Engineer: Which surface of the target does the binder cover? The target is a bacterial DUF3240 domain-containing protein, and the design is an 88-residue minibinder.

Target sequence: MKLIVVMSIEEYADHLRKLFITHKVPVYSEAPIQGFKLHQEQHEQDDWFVHRHLTIYSHLIFAFVAADKAQELLSAIENYSKENKLLNPIRAFQLAVENAV

Starting binder: GDDDDDDADYPYVAVVRLRLSPSNDPVIASFFAFLAEASDQLPFRARLRIEREGGGTYLVFEVRFKSEDDAAAFKPAADRLLARVRSQ

Structure prediction before any mutation:
């Protein structure tokens, strides 16, 4: 089993929801995320994330899926990004889940 | 078996445990965003397991680093982020 995670700007969220449903993943979780503005610039005193530029991501979807479904979704997201020449990238990744509920 | 190679290459460990529930989805999401940002900056390996305890279900992330300093910095940085999200 895999956990798939998809990060985007909020403007893409509706399409991503539809994409999950179209690919038969009707159960997913989602939440707004704070764009991690690495302008918490306490330069010499800050943690190792403080030198990052502003992240654009404001929305996150995650779901527990079979491994083949995770790969299918990753491919579909990549195709959506390419075909529509998205100005703001979508970031997607998967984690292996060792013990599932 | 096959886990020992990653353990040897990434000997320094930070553990983050998050309750899996719909009310905690914003905290979980923020942690994933934090992991994504970390993966752009430094090498680590993350393993996820599910624990059931006291009627609750928990996501347990074992995050392994090549550097002791990175592991020692990771947990407090994660805790500060999660505390901010929970206060909202």

Analyst: It covers a largely hydrophobic face of the target's sheet, including L3, V5, L60 and F62, and nearby loops. The binder's second helix lies across that face, and its second strand runs beside target E98. All structures and outcomes here are computed, and none comes from an assay.

Engineer: Should D25I+S30N be avoided?

Analyst: No, it boosts predicted binding. Binder I25 keeps the aspartate's contact with target F62 and adds S29, plausibly because a nonpolar side chain suits that aromatic neighbour. Binder S30 only grazes the target, whereas N30 packs against I33 and hydrogen-bonds to the backbone of P32 and Q34. Either mutation could be responsible, and both enter the baseline.

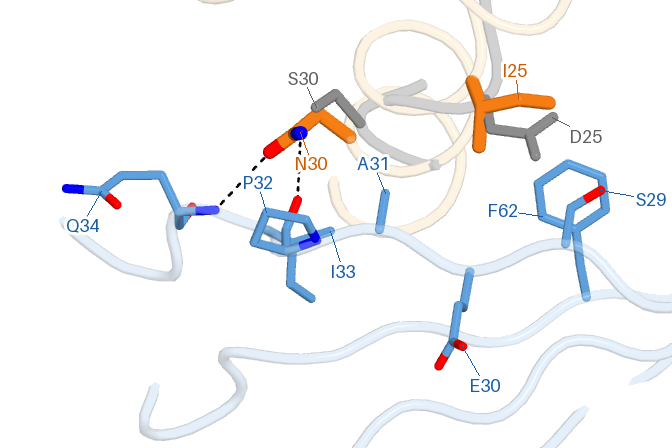
D25I+S30N near target S29, P32, I33, Q34 and F62, with old side chains gray, new ones orange and target residues blue. In every panel, a dashed line is a polar contact in that particular model; some don't hold up in repeat predictions, and the text doesn't count them.

Engineer: What is the expected affinity change for E37P+D40Y+R49K?

Analyst: A large decrease. Binder Y40 still hydrogen-bonds to target R91 but cannot form the aspartate's salt bridge. The pose shifts, and binder A36 and S39 lose R91 too. Proline at 37 gives up target L54 and may distort the helix. Binder K49 rests against target E98, but the baseline stands.

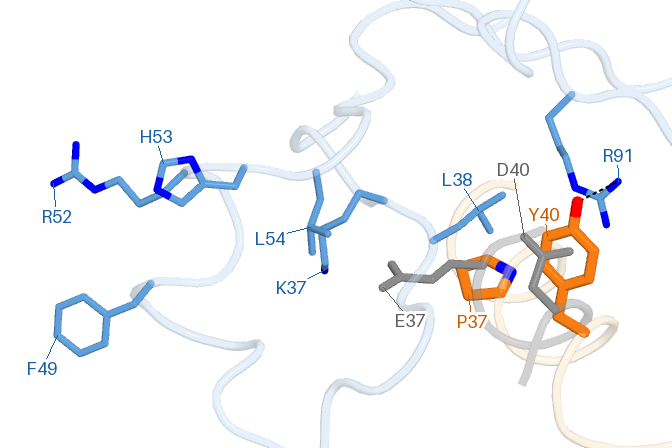
E37P+D40Y with target L54 and R91.

Engineer: Is I25Q+A29N+R47Q+D70E worth pursuing for binding?

Analyst: No, it is predicted to bind far worse, and no reliable pose emerges. In the baseline, binder I25 and A29 cover target F62 and L60, where polar amides probably fit poorly. R47Q also removes the charge that pairs with target E98.

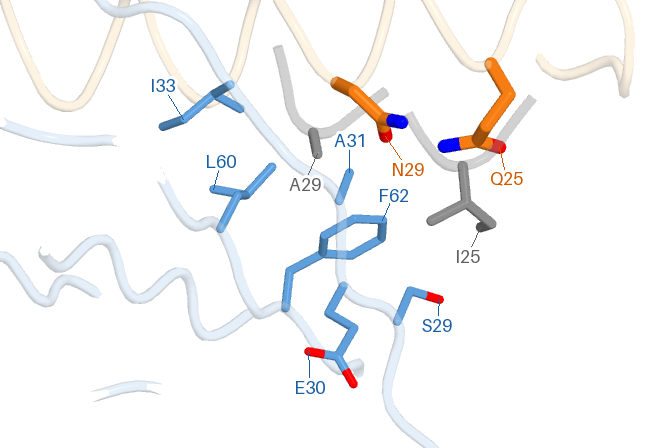
A29N+I25Q with target S29, L60 and F62.

Engineer: Would Q41E+I50Y+A73S hurt the binder's grip?

Analyst: Yes, it would weaken predicted binding. Binder E41 trades target F49 for W48 and a salt bridge with R52, while Y50 trades V97 for F64 and a backbone bond to E98. Binder S73 and F74, however, largely let go of target W48. The losses apparently outweigh the new bonds.

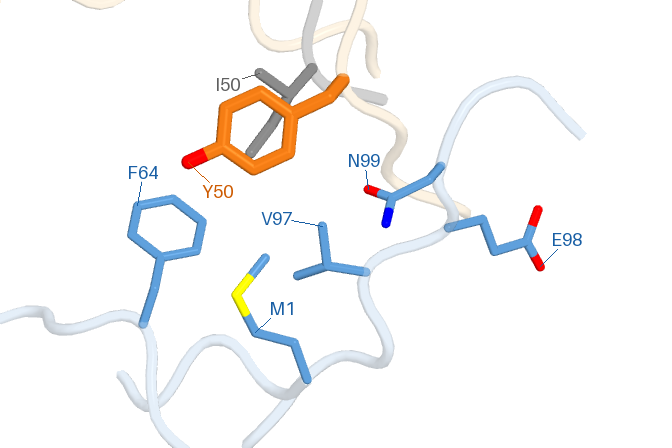
I50Y beside target F64, V97 and E98.

Engineer: Should G1A+A29M+E37Q+A73E be avoided?

Analyst: Yes, predicted binding drops sharply, leaving no trustworthy pose. The baseline's small A29 and A73 sit against target L60 and W48, so longer side chains may crowd them. Binder E37 touches target L54 and G1 has no stable contact, but individual effects cannot be separated.

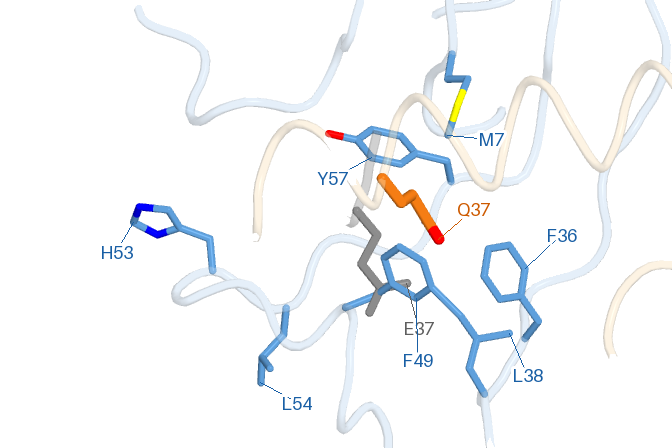
E37Q near target F36, L38 and L54.

Engineer: How is affinity expected to change with S39Y+L48H+R49K?

Analyst: It falls steeply, and the binder cannot be placed with confidence. Binder L48 normally packs against target L3 and F64 while its backbone pairs with A96 and E98. The more polar histidine may unsettle that arrangement. S39Y also replaces a small hydrogen-bond partner of target R91 with a bulky ring.

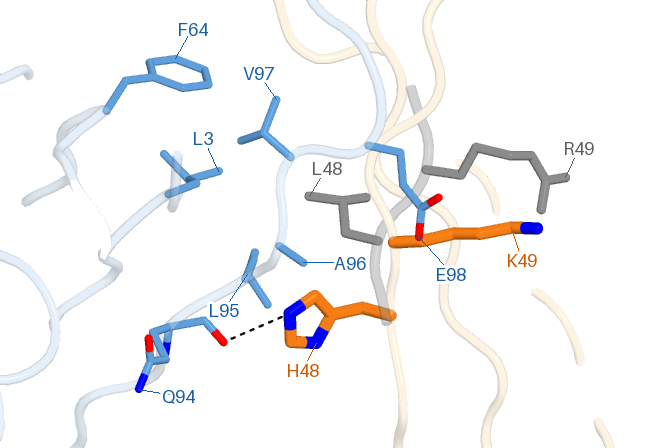
L48H+R49K beside target L3, F64, A96 and E98.

Engineer: Is P26D+L48R+R49Y worth pursuing?

Analyst: No, modelled binding is much worse, again without a credible pose. Arginine would bring a charge to the hydrophobic spot that binder L48 fills, and aspartate replaces the proline resting on target A31. Both are plausible causes, whereas binder R49 has little contact to lose.

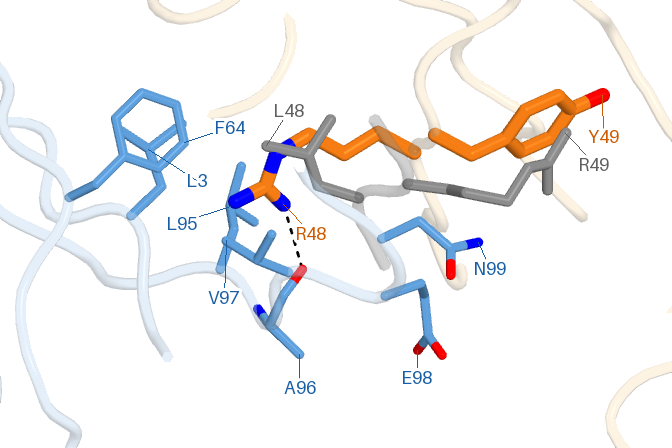
L48R+R49Y near target L3, F64 and E98.

Engineer: Would E37D+S39T loosen the grip?

Analyst: Yes, predicted binding weakens. The shorter binder D37 leaves target L54 and hydrogen-bonds to H53, while T39 loses the serine's hydrogen bond to target R91. Binder P26 also comes off target A31. A new backbone bond from binder I50 to target A100 does not appear to compensate.

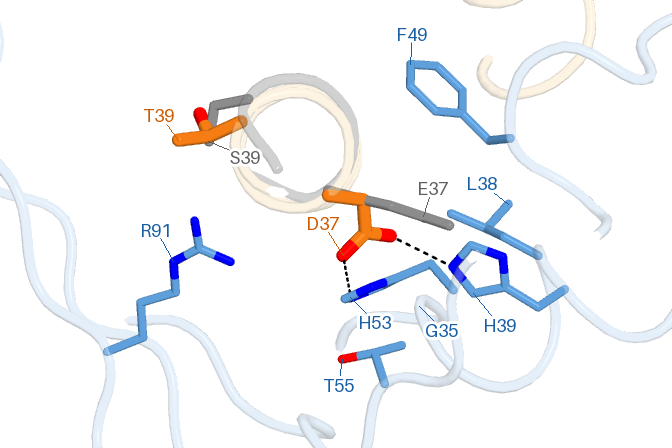
E37D+S39T with target H53 and R91.

Engineer: Should A36Y+A46V be avoided?

Analyst: Not necessarily; it is predicted to be about neutral. Binder Y36 meets the same target residues as the alanine, M7, R91 and F93, and V46 settles onto L95. Meanwhile binder S39 and D40 lose their polar bonds to target R91, so gains and losses may cancel. The baseline remains D25I+S30N.

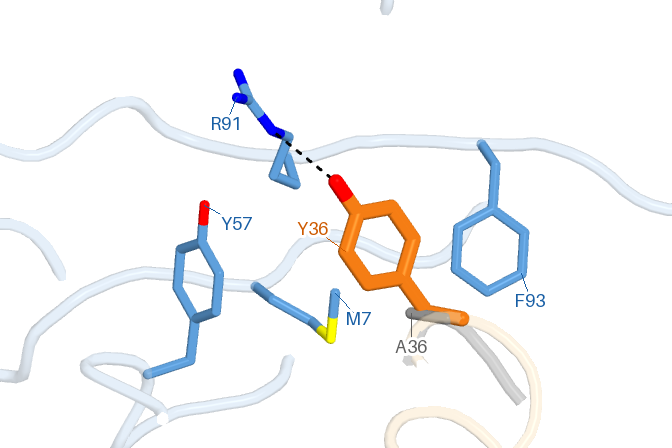
A36Y against target M7, R91 and F93.

Engineer: What affinity change is expected for F32Y+F34V+Q41R+R47M?

Analyst: A large decrease, with no dependable pose. Binder F32 sits among target L3, V5, L60 and F62, where a tyrosine hydroxyl would probably lack a partner. The other mutations alter both binder residues touching target F49 and remove the salt bridge to E98, so blame is uncertain.

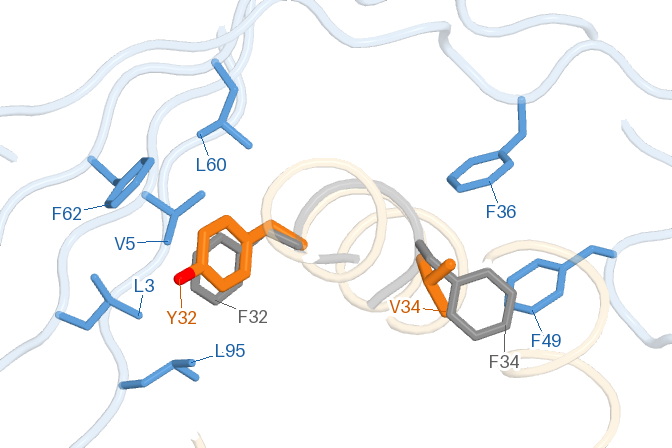
F32Y+F34V with target L3, V5, F49, L60 and F62.

Engineer: Is G1D+A29M+R47K worth pursuing for binding?

Analyst: No, it is predicted to bind far worse. Binder M29 reaches beyond target L60 to A31, I33 and F62, but binder I25 and P26 lose their hold on that area, which suggests crowding. Binder K47 fails to keep the arginine's salt bridge with target E98, and position 1 stays out of contact.

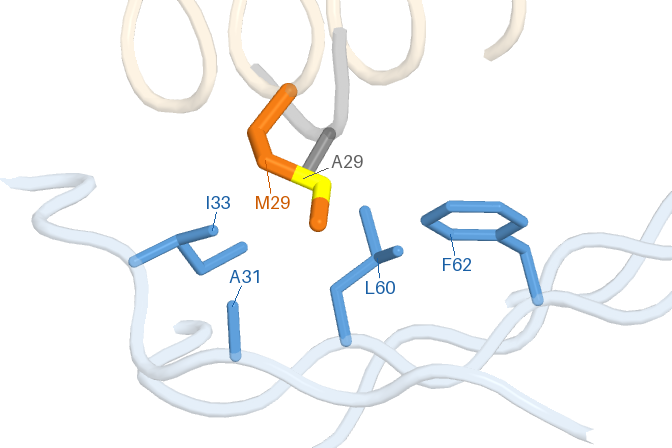
A29M among target A31, I33, L60 and F62.

Engineer: Would L20Y+A36Y+E37Q+A73G hurt the grip?

Analyst: No, it would improve predicted binding. Binder Y20 reaches target F64, which the baseline's leucine misses. The pose shifts, Y36 adds target F36 and L38 to M7, R91 and F93, and Q37 moves from target L54 to F36. Broader packing seems to outweigh losing target W48 at binder G73 and the polar bonds to R91. A36Y already appears in a neutral mutant, so context probably matters. All four join the baseline.

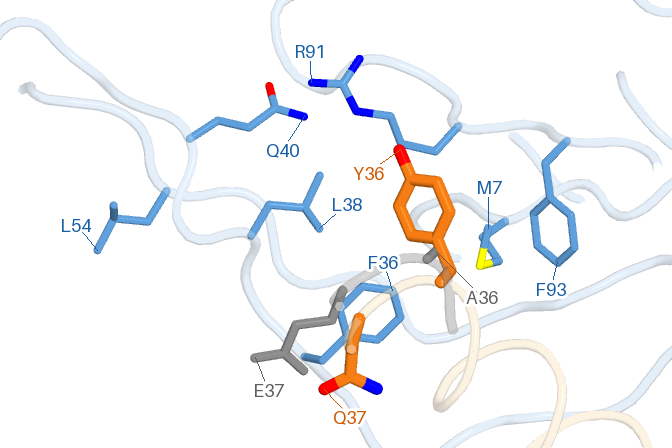
A36Y+E37Q with target M7, F36, L38, R91 and F93.

Engineer: Should L59I+R84E be avoided?

Analyst: Yes, predicted binding drops. Binder I59 only brushes target F64, perhaps because isoleucine branches closer to the backbone than leucine does. E84 loses the arginine's faint contact with target Q34. The binder also shifts, taking Y36 off target F36 and L38, and I50 off V97.

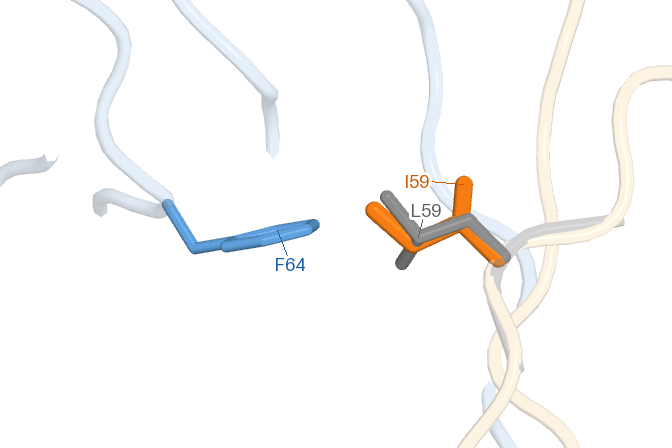
L59I beside target F64, with the old binder superimposed on the new pose.

Engineer: What is the expected affinity change for Y36W+L81I?

Analyst: A decrease. Binder W36 keeps target M7, R91 and F93 but loses F36 and L38, so the larger ring covers less in this shifted pose. Binder I81, previously a leucine out of contact, picks up target F36, as does binder F34, without making up the difference.

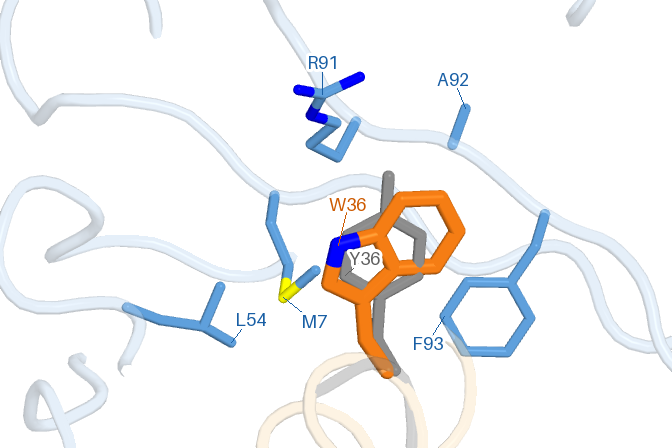
Y36W near target M7, R91 and F93, with the old binder overlaid on the new pose.

Engineer: Is F32L+S67R+D69R worth pursuing?

Analyst: Yes, it is predicted to bind better. Binder L32 keeps the phenylalanine's partners, target L3, V5, L60 and F62, while binder I50 gains target F64 and binder F61 gains L95. The smaller leucine may let these neighbours settle in. Neither position 67 nor 69 makes steady contact before or after, although their added positive charge could matter. All three go into the baseline.

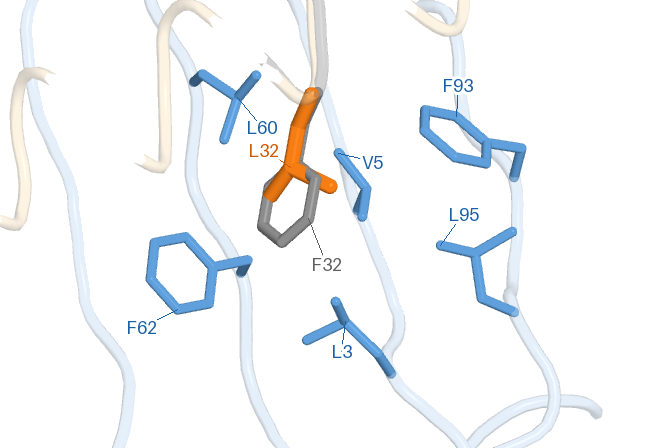
F32L among target L3, V5, L60 and F62.

Engineer: Would I50M+F61W+R84N+Q88E hurt the grip?

Analyst: Yes, modelled binding weakens. Binder M50 gains backbone bonds to target E98 and A100 but loses V97, and W61 scarcely reaches L95. Binder E88 hydrogen-bonds to target Q34, which N84 no longer brushes. As the pose shifts, binder Y36 leaves target F36 and L38. Again, extra hydrogen bonds seem a poor trade for packing.

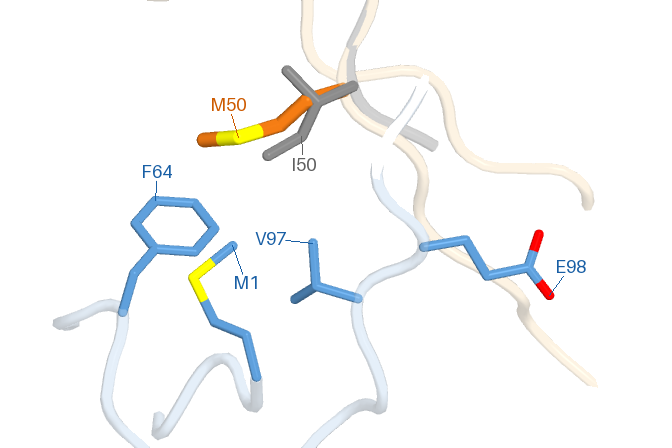
I50M beside target F64, V97 and E98, with the old binder laid over the new pose.

Engineer: Should N30F+L32A+L48K be avoided?

Analyst: Yes, predicted binding drops heavily and the pose becomes uncertain. Phenylalanine cannot make binder N30's side-chain hydrogen bonds, alanine probably underfills the site around target V5 and L60, and lysine brings a charge toward target L3, F64 and V97. Any of these could contribute.

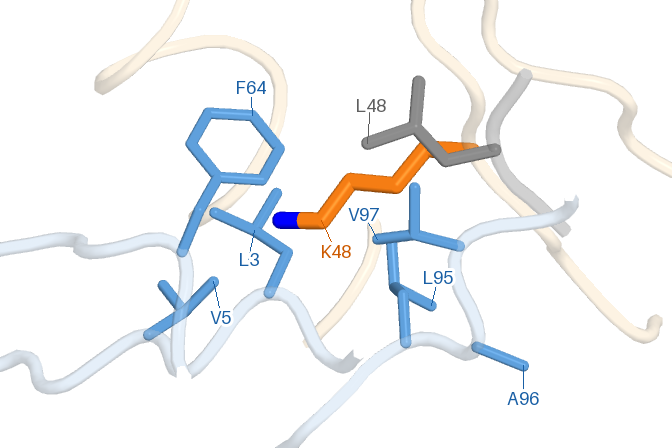
L48K near target L3, F64 and V97, with the mutant superimposed on the earlier design's pose.

Engineer: What affinity change is expected for D40L+Q41M+A46M+I50Q?

Analyst: A large decrease, with a shifted pose. Binder L40 loses the aspartate's contact with target L38 and its hydrogen bond to the H39 backbone, while M41 moves from target H39 to F49. Polar Q50 abandons target F64 and V97, and neither M46 nor binder F61 holds L95. Both the helix and the sheet appear to lose their footing.

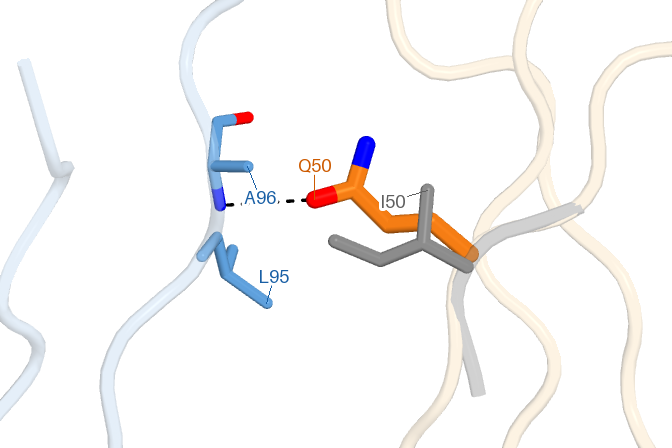
I50Q with target L95 and A96, the old binder overlaid on the new pose.

Engineer: Is N30S+D40P worth pursuing for binding?

Analyst: No, it is predicted to bind worse. Binder S30 loses target I33 and the bonds to the P32 and Q34 backbone, probably because it is too short. P40 releases target L38 and H39 and may bend the helix. The pose shifts, and binder A33 and Y36 leave target F36.

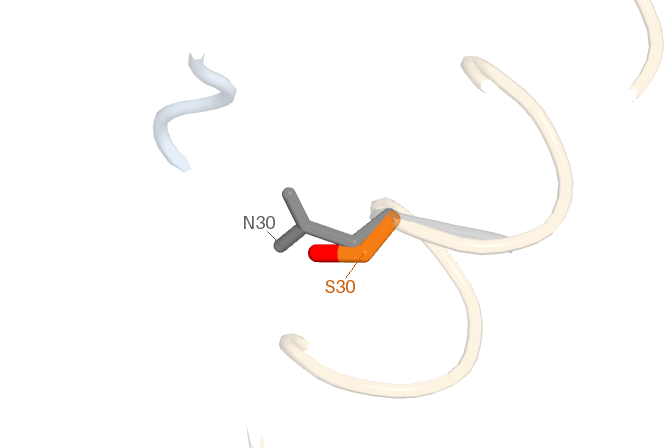
N30S with the old binder laid onto the new pose, and no target residue near enough to draw.

Engineer: Which design comes out best overall?

Analyst: The baseline carrying L20Y+D25I+S30N+F32L+A36Y+E37Q+S67R+D69R+A73G. It is predicted to bind far better than the starting design, with a confidently modelled interface.

Final binder: GDDDDDDADYPYVAVVRLRYSPSNIPVIANFLAFLYQASDQLPFRARLRIEREGGGTYLVFEVRFKRERDAAGFKPAADRLLARVRSQ

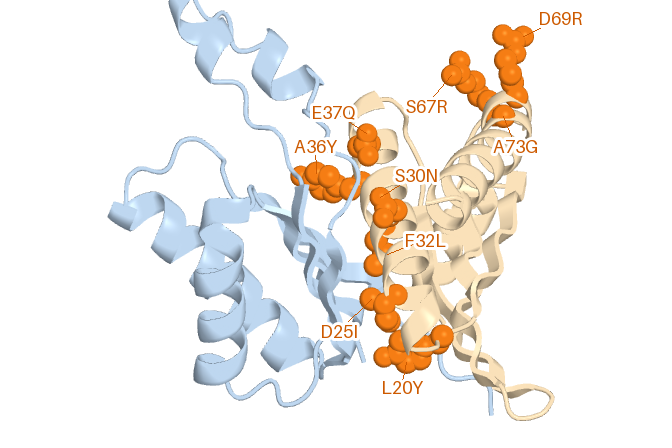
The final complex, with the target pale blue, the binder pale orange and side chains that differ from the start as orange spheres.

Engineer: What does this target want from a binder?

Analyst: The predictions favor well-fitted hydrophobic packing edged by polar bonds, though mutations come in groups and individual preferences are inferences. On the binder's helix, that means leucine at 32 against target L3, V5, L60 and F62, isoleucine at 25, proline at 26 and a small alanine at 29. Tyrosine at 36 spans target M7, F36, L38, R91 and F93, while binder N30 and D40 hydrogen-bond to the target's backbone.

Beside the helix, binder Y20, L48, I50 and L59 surround target F64, and binder F61 covers L95. Binder L48 also pairs its backbone with target A96 and E98, and R47 supplies a salt bridge to E98.

The predictions disfavor mutants with polar or charged side chains at binder 48, larger ones at 29, tyrosine or alanine at 32, tryptophan at 36, proline at 37 or 40, or replacements for R47 or I50. Added hydrogen bonds are not favored when they come at the cost of hydrophobic packing.